# Editing a nanobody against a Deferrisoma camini tail protein

Target, a tail protein from Deferrisoma camini or possibly one domain of it: MPDFKELGDITVQPGDLTVPYTFGLPACSSAIANDGSIPYGTTISSVVVTAEKADGTVATGLVASSSVASNVVTVNLTYPSTGDGTYHLEFVCTLNTGAKIEFDFNRVKVRDR

Starting nanobody: QVQLVESGGGSVQAGGSLRLSCVASGDIFSIRTMGWFRQAPGKEREGVAALNTRGGSTYYADSVKGRFTVSLDNAKNTVYLQMNSLKPEDTALYYCAATKLKLIGPILPELFSYWGQGTQVTVSA

In silico complex, binder last:
Amino acid sequence: MPDFKELGDITVQPGDLTVPYTFGLPACSSAIANDGSIPYGTTISSVVVTAEKADGTVATGLVASSSVASNVVTVNLTYPSTGDGTYHLEFVCTLNTGAKIEFDFNRVKVRDR
Amino acid sequence: QVQLVESGGGSVQAGGSLRLSCVASGDIFSIRTMGWFRQAPGKEREGVAALNTRGGSTYYADSVKGRFTVSLDNAKNTVYLQMNSLKPEDTALYYCAATKLKLIGPILPELFSYWGQGTQVTVSA
């Protein structure tokens, strides 16, 4: 399960400036392929990060922007127009081979005060 | 380690149906995507259909969409490929495959870690 074990919860509050968060993806770490990692020598060409609320309803405005370099995704988060709640981030990564894989981070806590 | 064993291949007339089965055993709880590939003589191995084992997306090649259905029986750790309205061009060696990666859209052989031995499907005109 590629869910960023070392990160604690992310908290977003009203009035916060857009804040960058970095996510190390479990990719390109080994020539021995059985650990669920992306095949050795494969790079992540791009990422699309989207959000939804934990209950599956629409999320708007949480993800301001995203980028990837060297298997590290940077996501700029801001207070979403859909308000407080727990939000799930979905990372859709395109590999240099053209294949697409998904990773999730489900611990974004958006709170008013 | 994960072991995959296919069954259900055979010969059938065009327009007929077959159902392939793939039983998974071993360290199966780490598997996120299971699917079917096929390889006809002189051709590259191609992705046919796949599903995510814990819900999510399914994938079908355009050539089989509407005719083939992939499904999973979690209680039996078995993935199925129901093949209806079979055509001679469906003739191939069919492989079950599995990976720990959650894949989206078309599947590529290099992303799969575990493979079955293959089961032959032959469709006569």

The site combines target strands, including Val92 and Ala99 to Glu102, with neighboring loops, including Asn34 to Pro39. The nanobody first meets it through its CDR3 loop, where binder residues 102 and 104 form backbone hydrogen bonds with target Glu102 and Lys100. Numbering is sequential along each chain and follows no antibody scheme.

Every structure and outcome here is computed, and none is confirmed by experiment. Each round edits the working design, the best so far.

## CDR3's hydrophobic residues and CDR1

Problem 1. Binder Leu101 grazes target Gly36 to Ile38, Leu108 grazes Thr97 and Ala99, and Leu111 rests on Pro39. Is L101I+L108I+L111I predicted to bind more tightly or more loosely than the working design?

Solution. More loosely, and no reliable pose emerges. Isoleucine branches closer to the backbone than leucine, which may disturb the loop's shape.

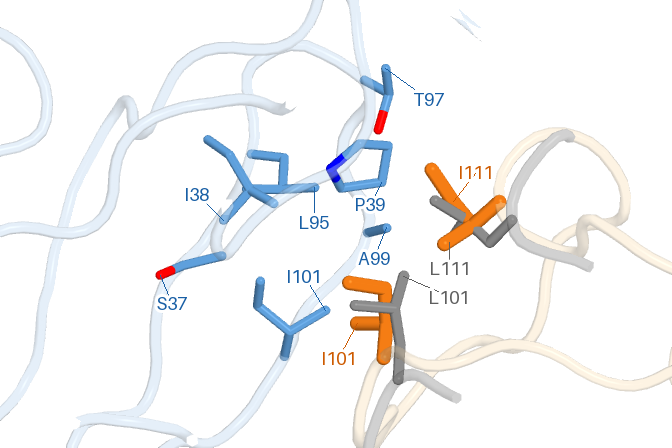
L101I and L111I near target Ile38, Pro39 and Ala99, with old side chains gray, new ones orange and target residues blue. These views use one predicted model apiece and draw its polar contacts as dashes; only those that persist from model to model count as bonds in the text.

Problem 2. Binder Ile104 lies against target Val92 and Glu102, and Tyr114 brushes target Asn34. Is the predicted effect of I104V+Y114T on affinity enhancing, neutral or detrimental?

Solution. Neutral, so the working design stays. Val104 keeps the backbone bond and leans on target Lys100 instead, while Thr114 makes no lasting contact. A new salt bridge from binder Arg32 to target Asp104 may offset the lost packing.

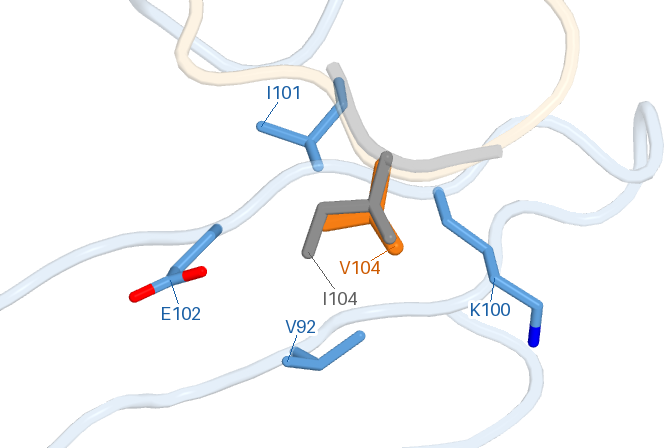
I104V beside target Val92, Lys100 and Glu102.

Problem 3. Binder Arg32, in CDR1, and Phe112 make no lasting target contact, and Leu108 skims target Thr97 and Ala99. How would R32K+L108S+F112Y fare in the prediction?

Solution. Better, and all three edits are carried forward. None of the new residues holds the target steadily, though binder Leu101 settles on target Gly36. The contacts do not explain the gain.

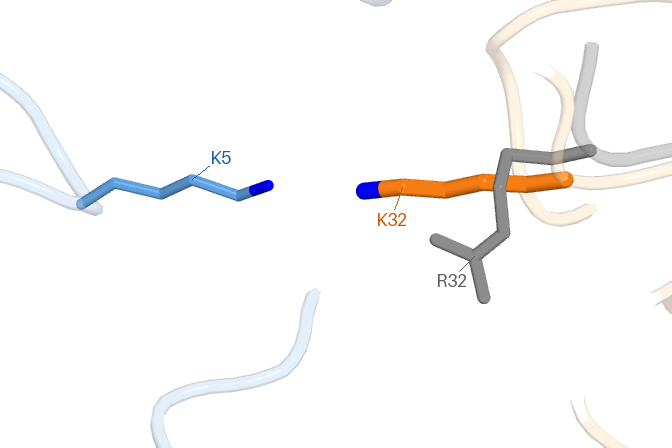
R32K near target Lys5.

Problem 4. Binder Ile104 contacts target Val92 and Glu102, while Leu111 now only brushes Pro39 and Ala99. Should we expect I104L+L111E to leave binding intact or change it?

Solution. Change it, for the worse, by prediction. Leu104 retains the same partners, and Glu111 lies against target Ala99. A charge beside that nonpolar surface may be costly, though neither edit is isolated.

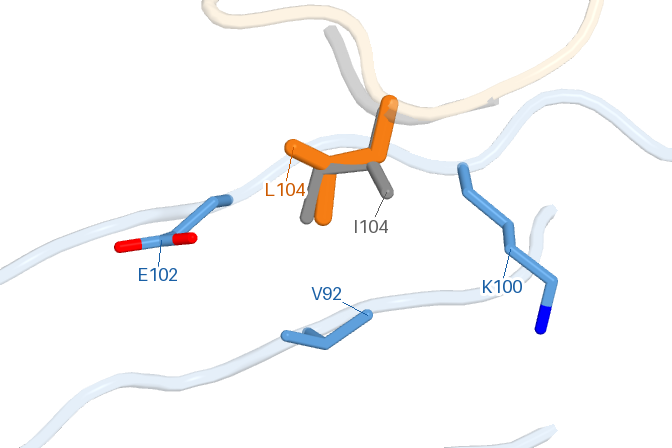
I104L among target Val92, Lys100 and Glu102.

Problem 5. Binder Lys32 has no regular partner, and Ile104 sits on target Val92 and Glu102. Which is predicted to bind more tightly, K32R+I104F or the working design?

Solution. The working design, by far. Arg32 finds no stable partner. Phe104 adds contact with target Lys100, but binder Lys102 loses a salt bridge to target Asp104. The ring may be too bulky for a close strand pairing.

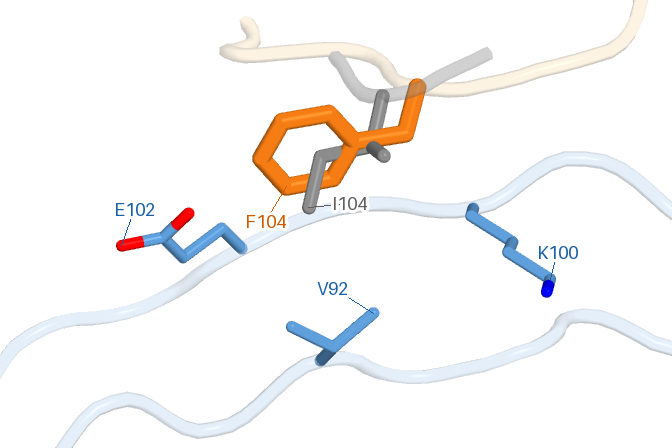
I104F against target Val92, Lys100 and Glu102.

Problem 6. Binder Lys32 is still unengaged, and Leu103 lightly touches target Lys100 and Ile101. With K32R+L103Q, do we lose predicted affinity?

Solution. No, we gain it, and both edits are kept. Arg32 reaches target Met1, while Gln103 remains peripheral. New packing of binder Leu101 on target Phe103 and binder Ile104 on target Lys100 may help. Since K32R appears here too, suspicion for the previous loss falls on Phe104.

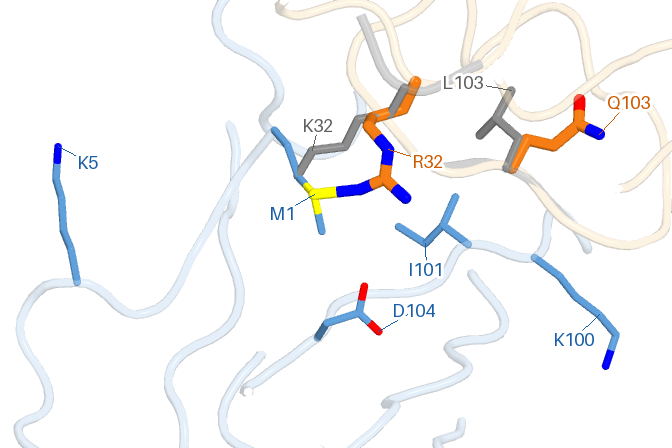
K32R and L103Q near target Met1, Lys100 and Ile101.

## The paired strand and CDR3's return

Problem 7. Binder Leu111 now covers target Pro39, Ala99 and Ile101, and Tyr114 grazes Asn34. Is L111N+Y114A predicted to bind more tightly or more loosely?

Solution. Far more loosely, with no dependable pose. Tyr114 could be replaced in round 2, so the likelier cause is polar asparagine facing a hydrophobic patch.

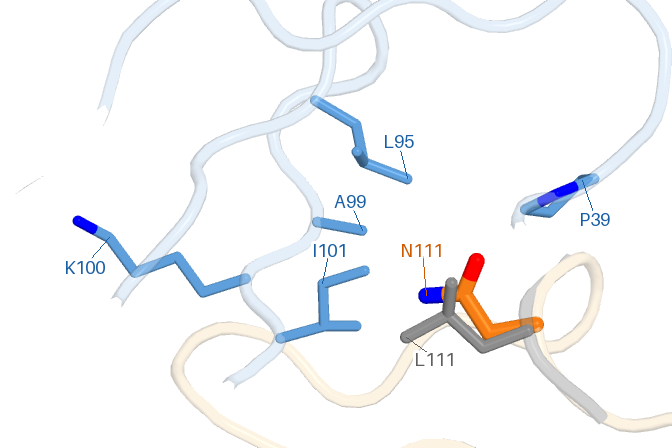
L111N laid onto the earlier design's pose, near target Pro39, Ala99 and Ile101.

Problem 8. Binder Pro106 rests against target Lys100, and Glu110 hydrogen-bonds to target Thr97. How should we classify the predicted effect of P106Q+E110W on affinity?

Solution. Detrimental. Trp110 spreads over target Pro39, Thr42 and Thr97, but the hydrogen bond goes and Gln106 loses touch. The added surface apparently cannot repay those losses, or perhaps the loss of proline's rigidity.

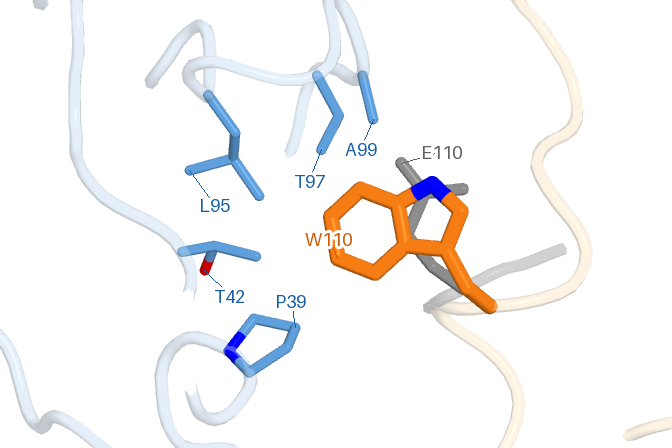
E110W beside target Pro39, Thr42 and Thr97.

Problem 9. Binder Gln103 skims target Lys100 and Ile101, while Ile104 nestles against both and Val92. How is Q103I+I104D expected to fare?

Solution. Far worse, and the binder cannot be placed with confidence. Aspartate probably brings an unwelcome charge to target Val92, near the already negative Glu102.

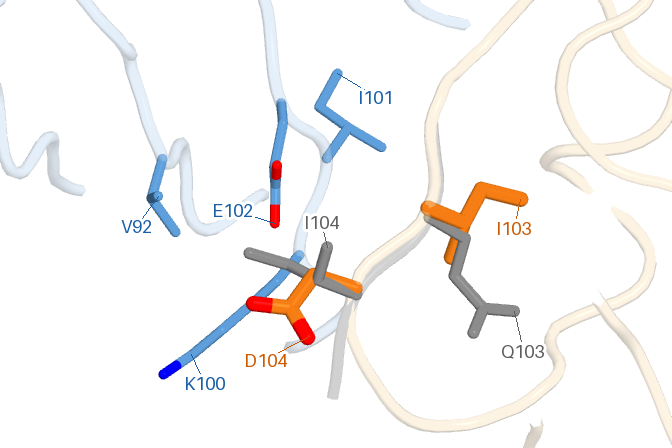
I104D and Q103I beside target Val92 and Lys100 to Glu102.

## The target loop from Asn34 to Pro39

Problem 10. Binder Leu101 touches target Pro2, Gly36 and Phe103, and Gln103 grazes target Lys100 and Ile101. Should we expect L101Y+Q103L to change binding?

Solution. Yes, for the better, in the model, and both edits are adopted. The pose shifts, with Tyr101 against target Ile38, Pro39 and Ile101, and Leu103 also on target Ile101. Binder Lys100 gains hydrogen bonds to target Asn34 and the Gly36 backbone, and Arg32 forms a salt bridge with target Asp3. The broad ring plausibly seats the loop so these polar groups meet, though the edits share the credit.

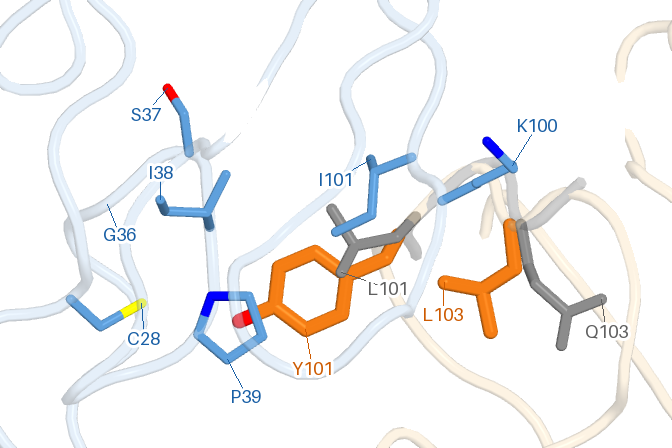
L101Y and Q103L near target Ile38, Pro39 and Ile101.

Problem 11. Binder Ser30 brushes target Met1, Tyr101 covers target Ile38, Pro39 and Ile101, and Leu103 meets that same Ile101. Which has the tighter predicted binding, S30T+Y101L+L103V or the working design?

Solution. The working design, by a wide margin. The pose moves: Leu101 retains only target Ile101, Val103 scarcely reaches it, and Thr30 loses contact. Binder Lys100 and Arg32 give up the bonds they just gained, suggesting these depend on the larger side chains.

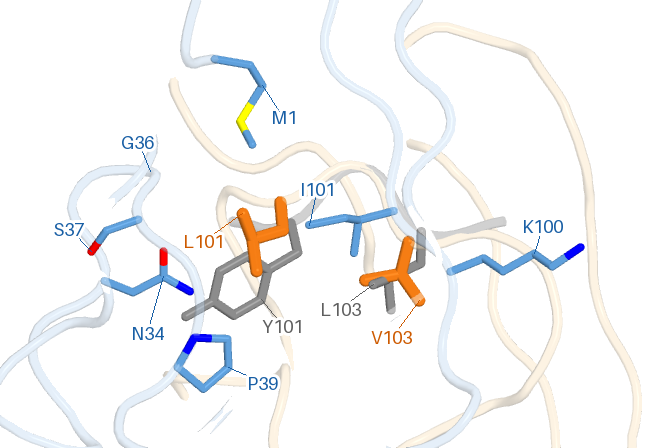
Y101L and L103V near target Pro39, Lys100 and Ile101.

Problem 12. Binder Phe29 grazes target Met1, and binder Lys100 hydrogen-bonds to target Asn34 and Gly36. Does F29I+K100N cost predicted affinity?

Solution. Yes, it falls. Neither new residue keeps a steady contact, and binder Arg32 releases target Asp3. Asparagine probably lacks the reach and charge that let lysine engage the loop's oxygens.

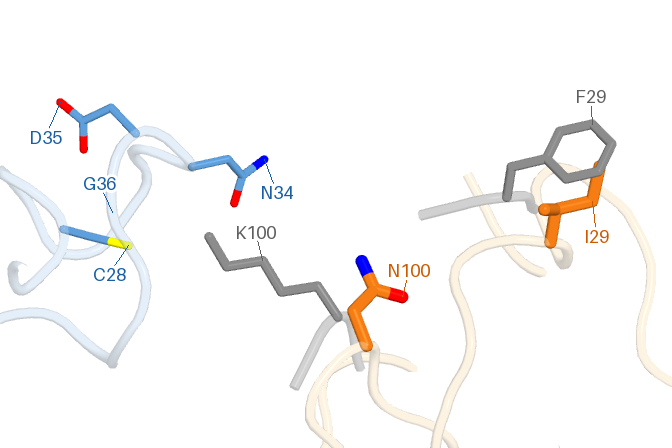
K100N and F29I near target Asn34, Asp35 and Gly36.

Problem 13. Binder Tyr101 occupies the target's Pro39 patch. Binder Lys102 pairs backbones with target Glu102 and forms salt bridges to it and Asp104. Is Y101P+K102Y predicted to bind more tightly or more loosely?

Solution. Far more loosely, without a trustworthy pose. Proline removes the aromatic ring and may bend the adjoining strand, while Tyr102 offers the acidic residues no positive charge.

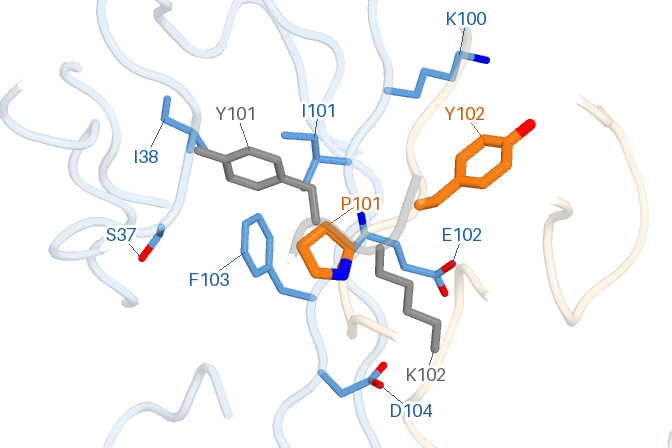
K102Y and Y101P near target Ile38, Glu102 and Asp104.

Problem 14. Binder Lys100 holds target Asn34 and Gly36, while Tyr101 spans target Ile38, Pro39 and Ile101. Is the computed effect of K100Q+Y101M enhancing, neutral or detrimental?

Solution. Strongly detrimental. Gln100 merely rests on target Asp35, Met101 exchanges target Ile38 for Gly36, and binder Arg32 loses Asp3. A neutral amide and a flexible chain seem poor substitutes for a charge and a rigid ring.

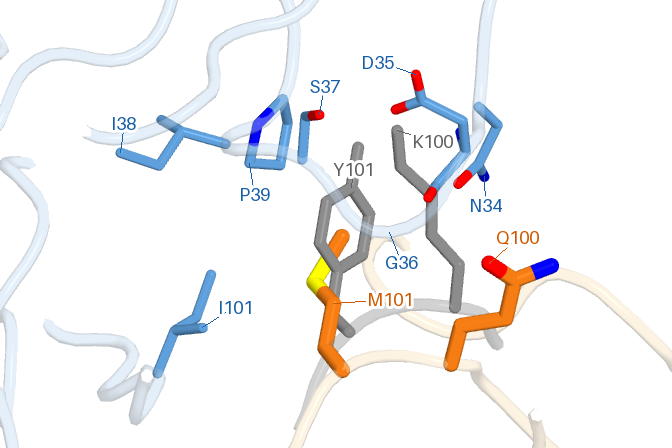
Y101M and K100Q along target Asn34 to Pro39 and Ile101.

## CDR1 together with CDR3

Problem 15. Binder Phe29 skims target Met1, Tyr101 lies on the patch around target Ile38, and Ser108 has no steady partner. How would F29S+Y101L+S108E fare in the model?

Solution. Much worse. Ser29 is unengaged, Glu108 only brushes target Ala99, and Leu101 trades target Ile38 for Gly36. Binder Ser113 gains a hydrogen bond to target Asn34, apparently too little to replace those binder Lys100 loses, along with the Arg32 bridge to target Asp3.

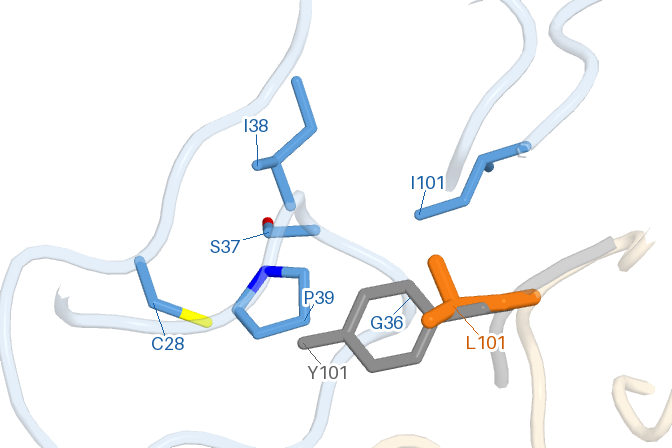
Y101L near target Gly36, Ile38, Pro39 and Ile101.

Problem 16. Binder Phe29 and Tyr101 sit as before, and Ile104 contacts target Val92, Lys100 and Glu102. Should we expect F29S+Y101L+I104F to leave binding intact?

Solution. No, it is predicted to worsen greatly. Ser29 and Leu101 behave as in round 15, and the same polar bonds vanish. Phe104 keeps its backbone bond but leaves target Val92. Leucine again misses target Ile38, which may matter for seating the loop.

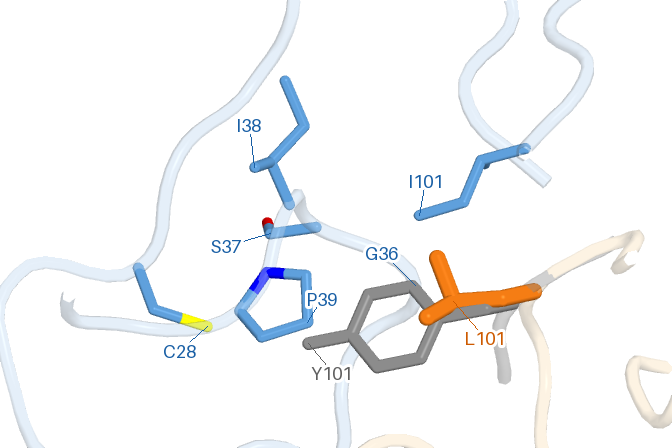
Y101L beside target Cys28, Gly36 to Pro39 and Ile101.

Problem 17. Binder Ser30 lightly touches target Met1, and binder Lys100 bonds to target Asn34 and Gly36. Which is modelled to bind more tightly, S30M+K100L or the working design?

Solution. The working design, by a long way. Met30 finds no lasting partner, and binder Arg32 loses target Asp3. Leu100 lies against target Asp35 and Gly36, but its side chain cannot donate hydrogen bonds, a likely cause.

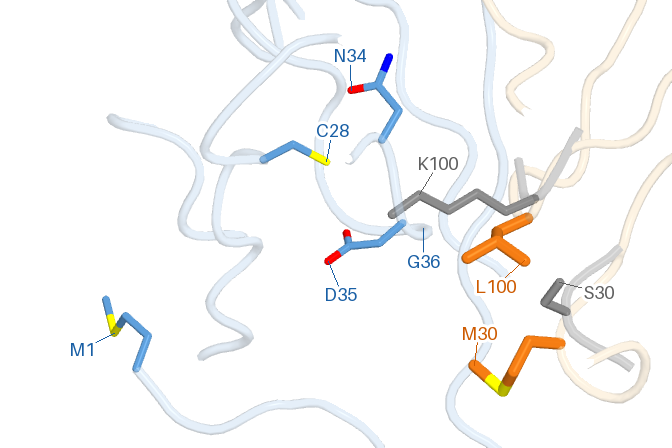
K100L and S30M near target Met1 and Asn34 to Gly36.

Problem 18. Binder Phe29 grazes target Met1, Ile104 sits on target Val92, Lys100 and Glu102, and Leu111 skims Pro39 and Ala99. With F29L+I104V+L111R, do we lose predicted affinity?

Solution. Yes, heavily, and no credible pose remains. Val104 was tolerated in round 2, albeit in another background, so a charged Arg111 facing nonpolar residues is the likelier culprit. Leu29 cannot be ruled out.

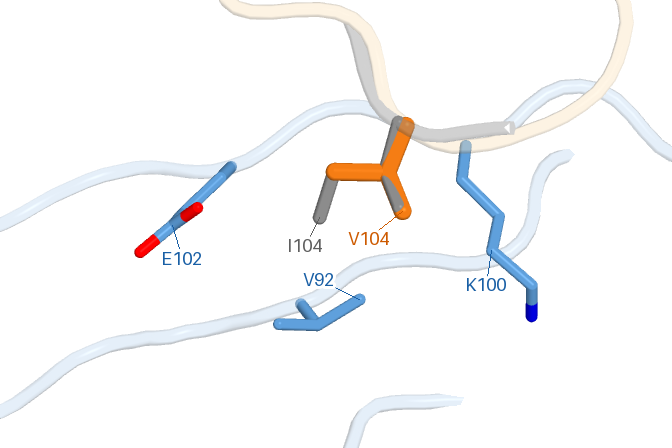
I104V near target Val92, Lys100 and Glu102.

## What this target wants

The overall best comes from round 10 and differs from the start by L101Y+L108S+F112Y. It is predicted to bind far better, with a confidently modelled interface.

Its sequence: QVQLVESGGGSVQAGGSLRLSCVASGDIFSIRTMGWFRQAPGKEREGVAALNTRGGSTYYADSVKGRFTVSLDNAKNTVYLQMNSLKPEDTALYYCAATKYKLIGPISPELYSYWGQGTQVTVSA

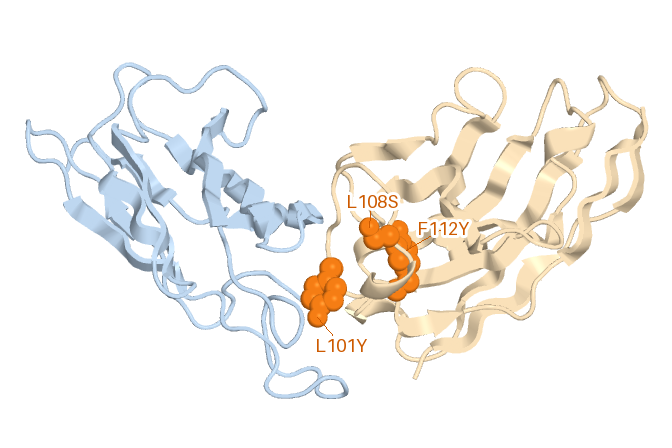
The whole final complex, with the target pale blue, the binder pale orange and side chains that differ from the start as orange spheres.

The predictions favor a CDR3 that pairs with the target's strand through the backbones of binder residues 102 and 104. Around that pairing they favor long, positive side chains: binder Lys100 for target Asn34 and Gly36, Lys102 for target Glu102 and Asp104, and Arg32 for target Asp3 and Asp104.

For packing, they favor aromatic Tyr101 across target Ile38, Pro39 and Ile101, with binder Leu103 alongside, although glutamine also serves at 103 in an earlier design. Binder position 104 suits a compact hydrophobic residue, preferably isoleucine, near target Val92. Position 111 is best left as leucine, despite its light final contact.

Because edits always come in groups, the cautions are inferences. The predictions disfavor uncharged residues at binder positions 100 and 102, giving up the ring at 101, a ring or an acid at 104, and polar or charged residues at 111.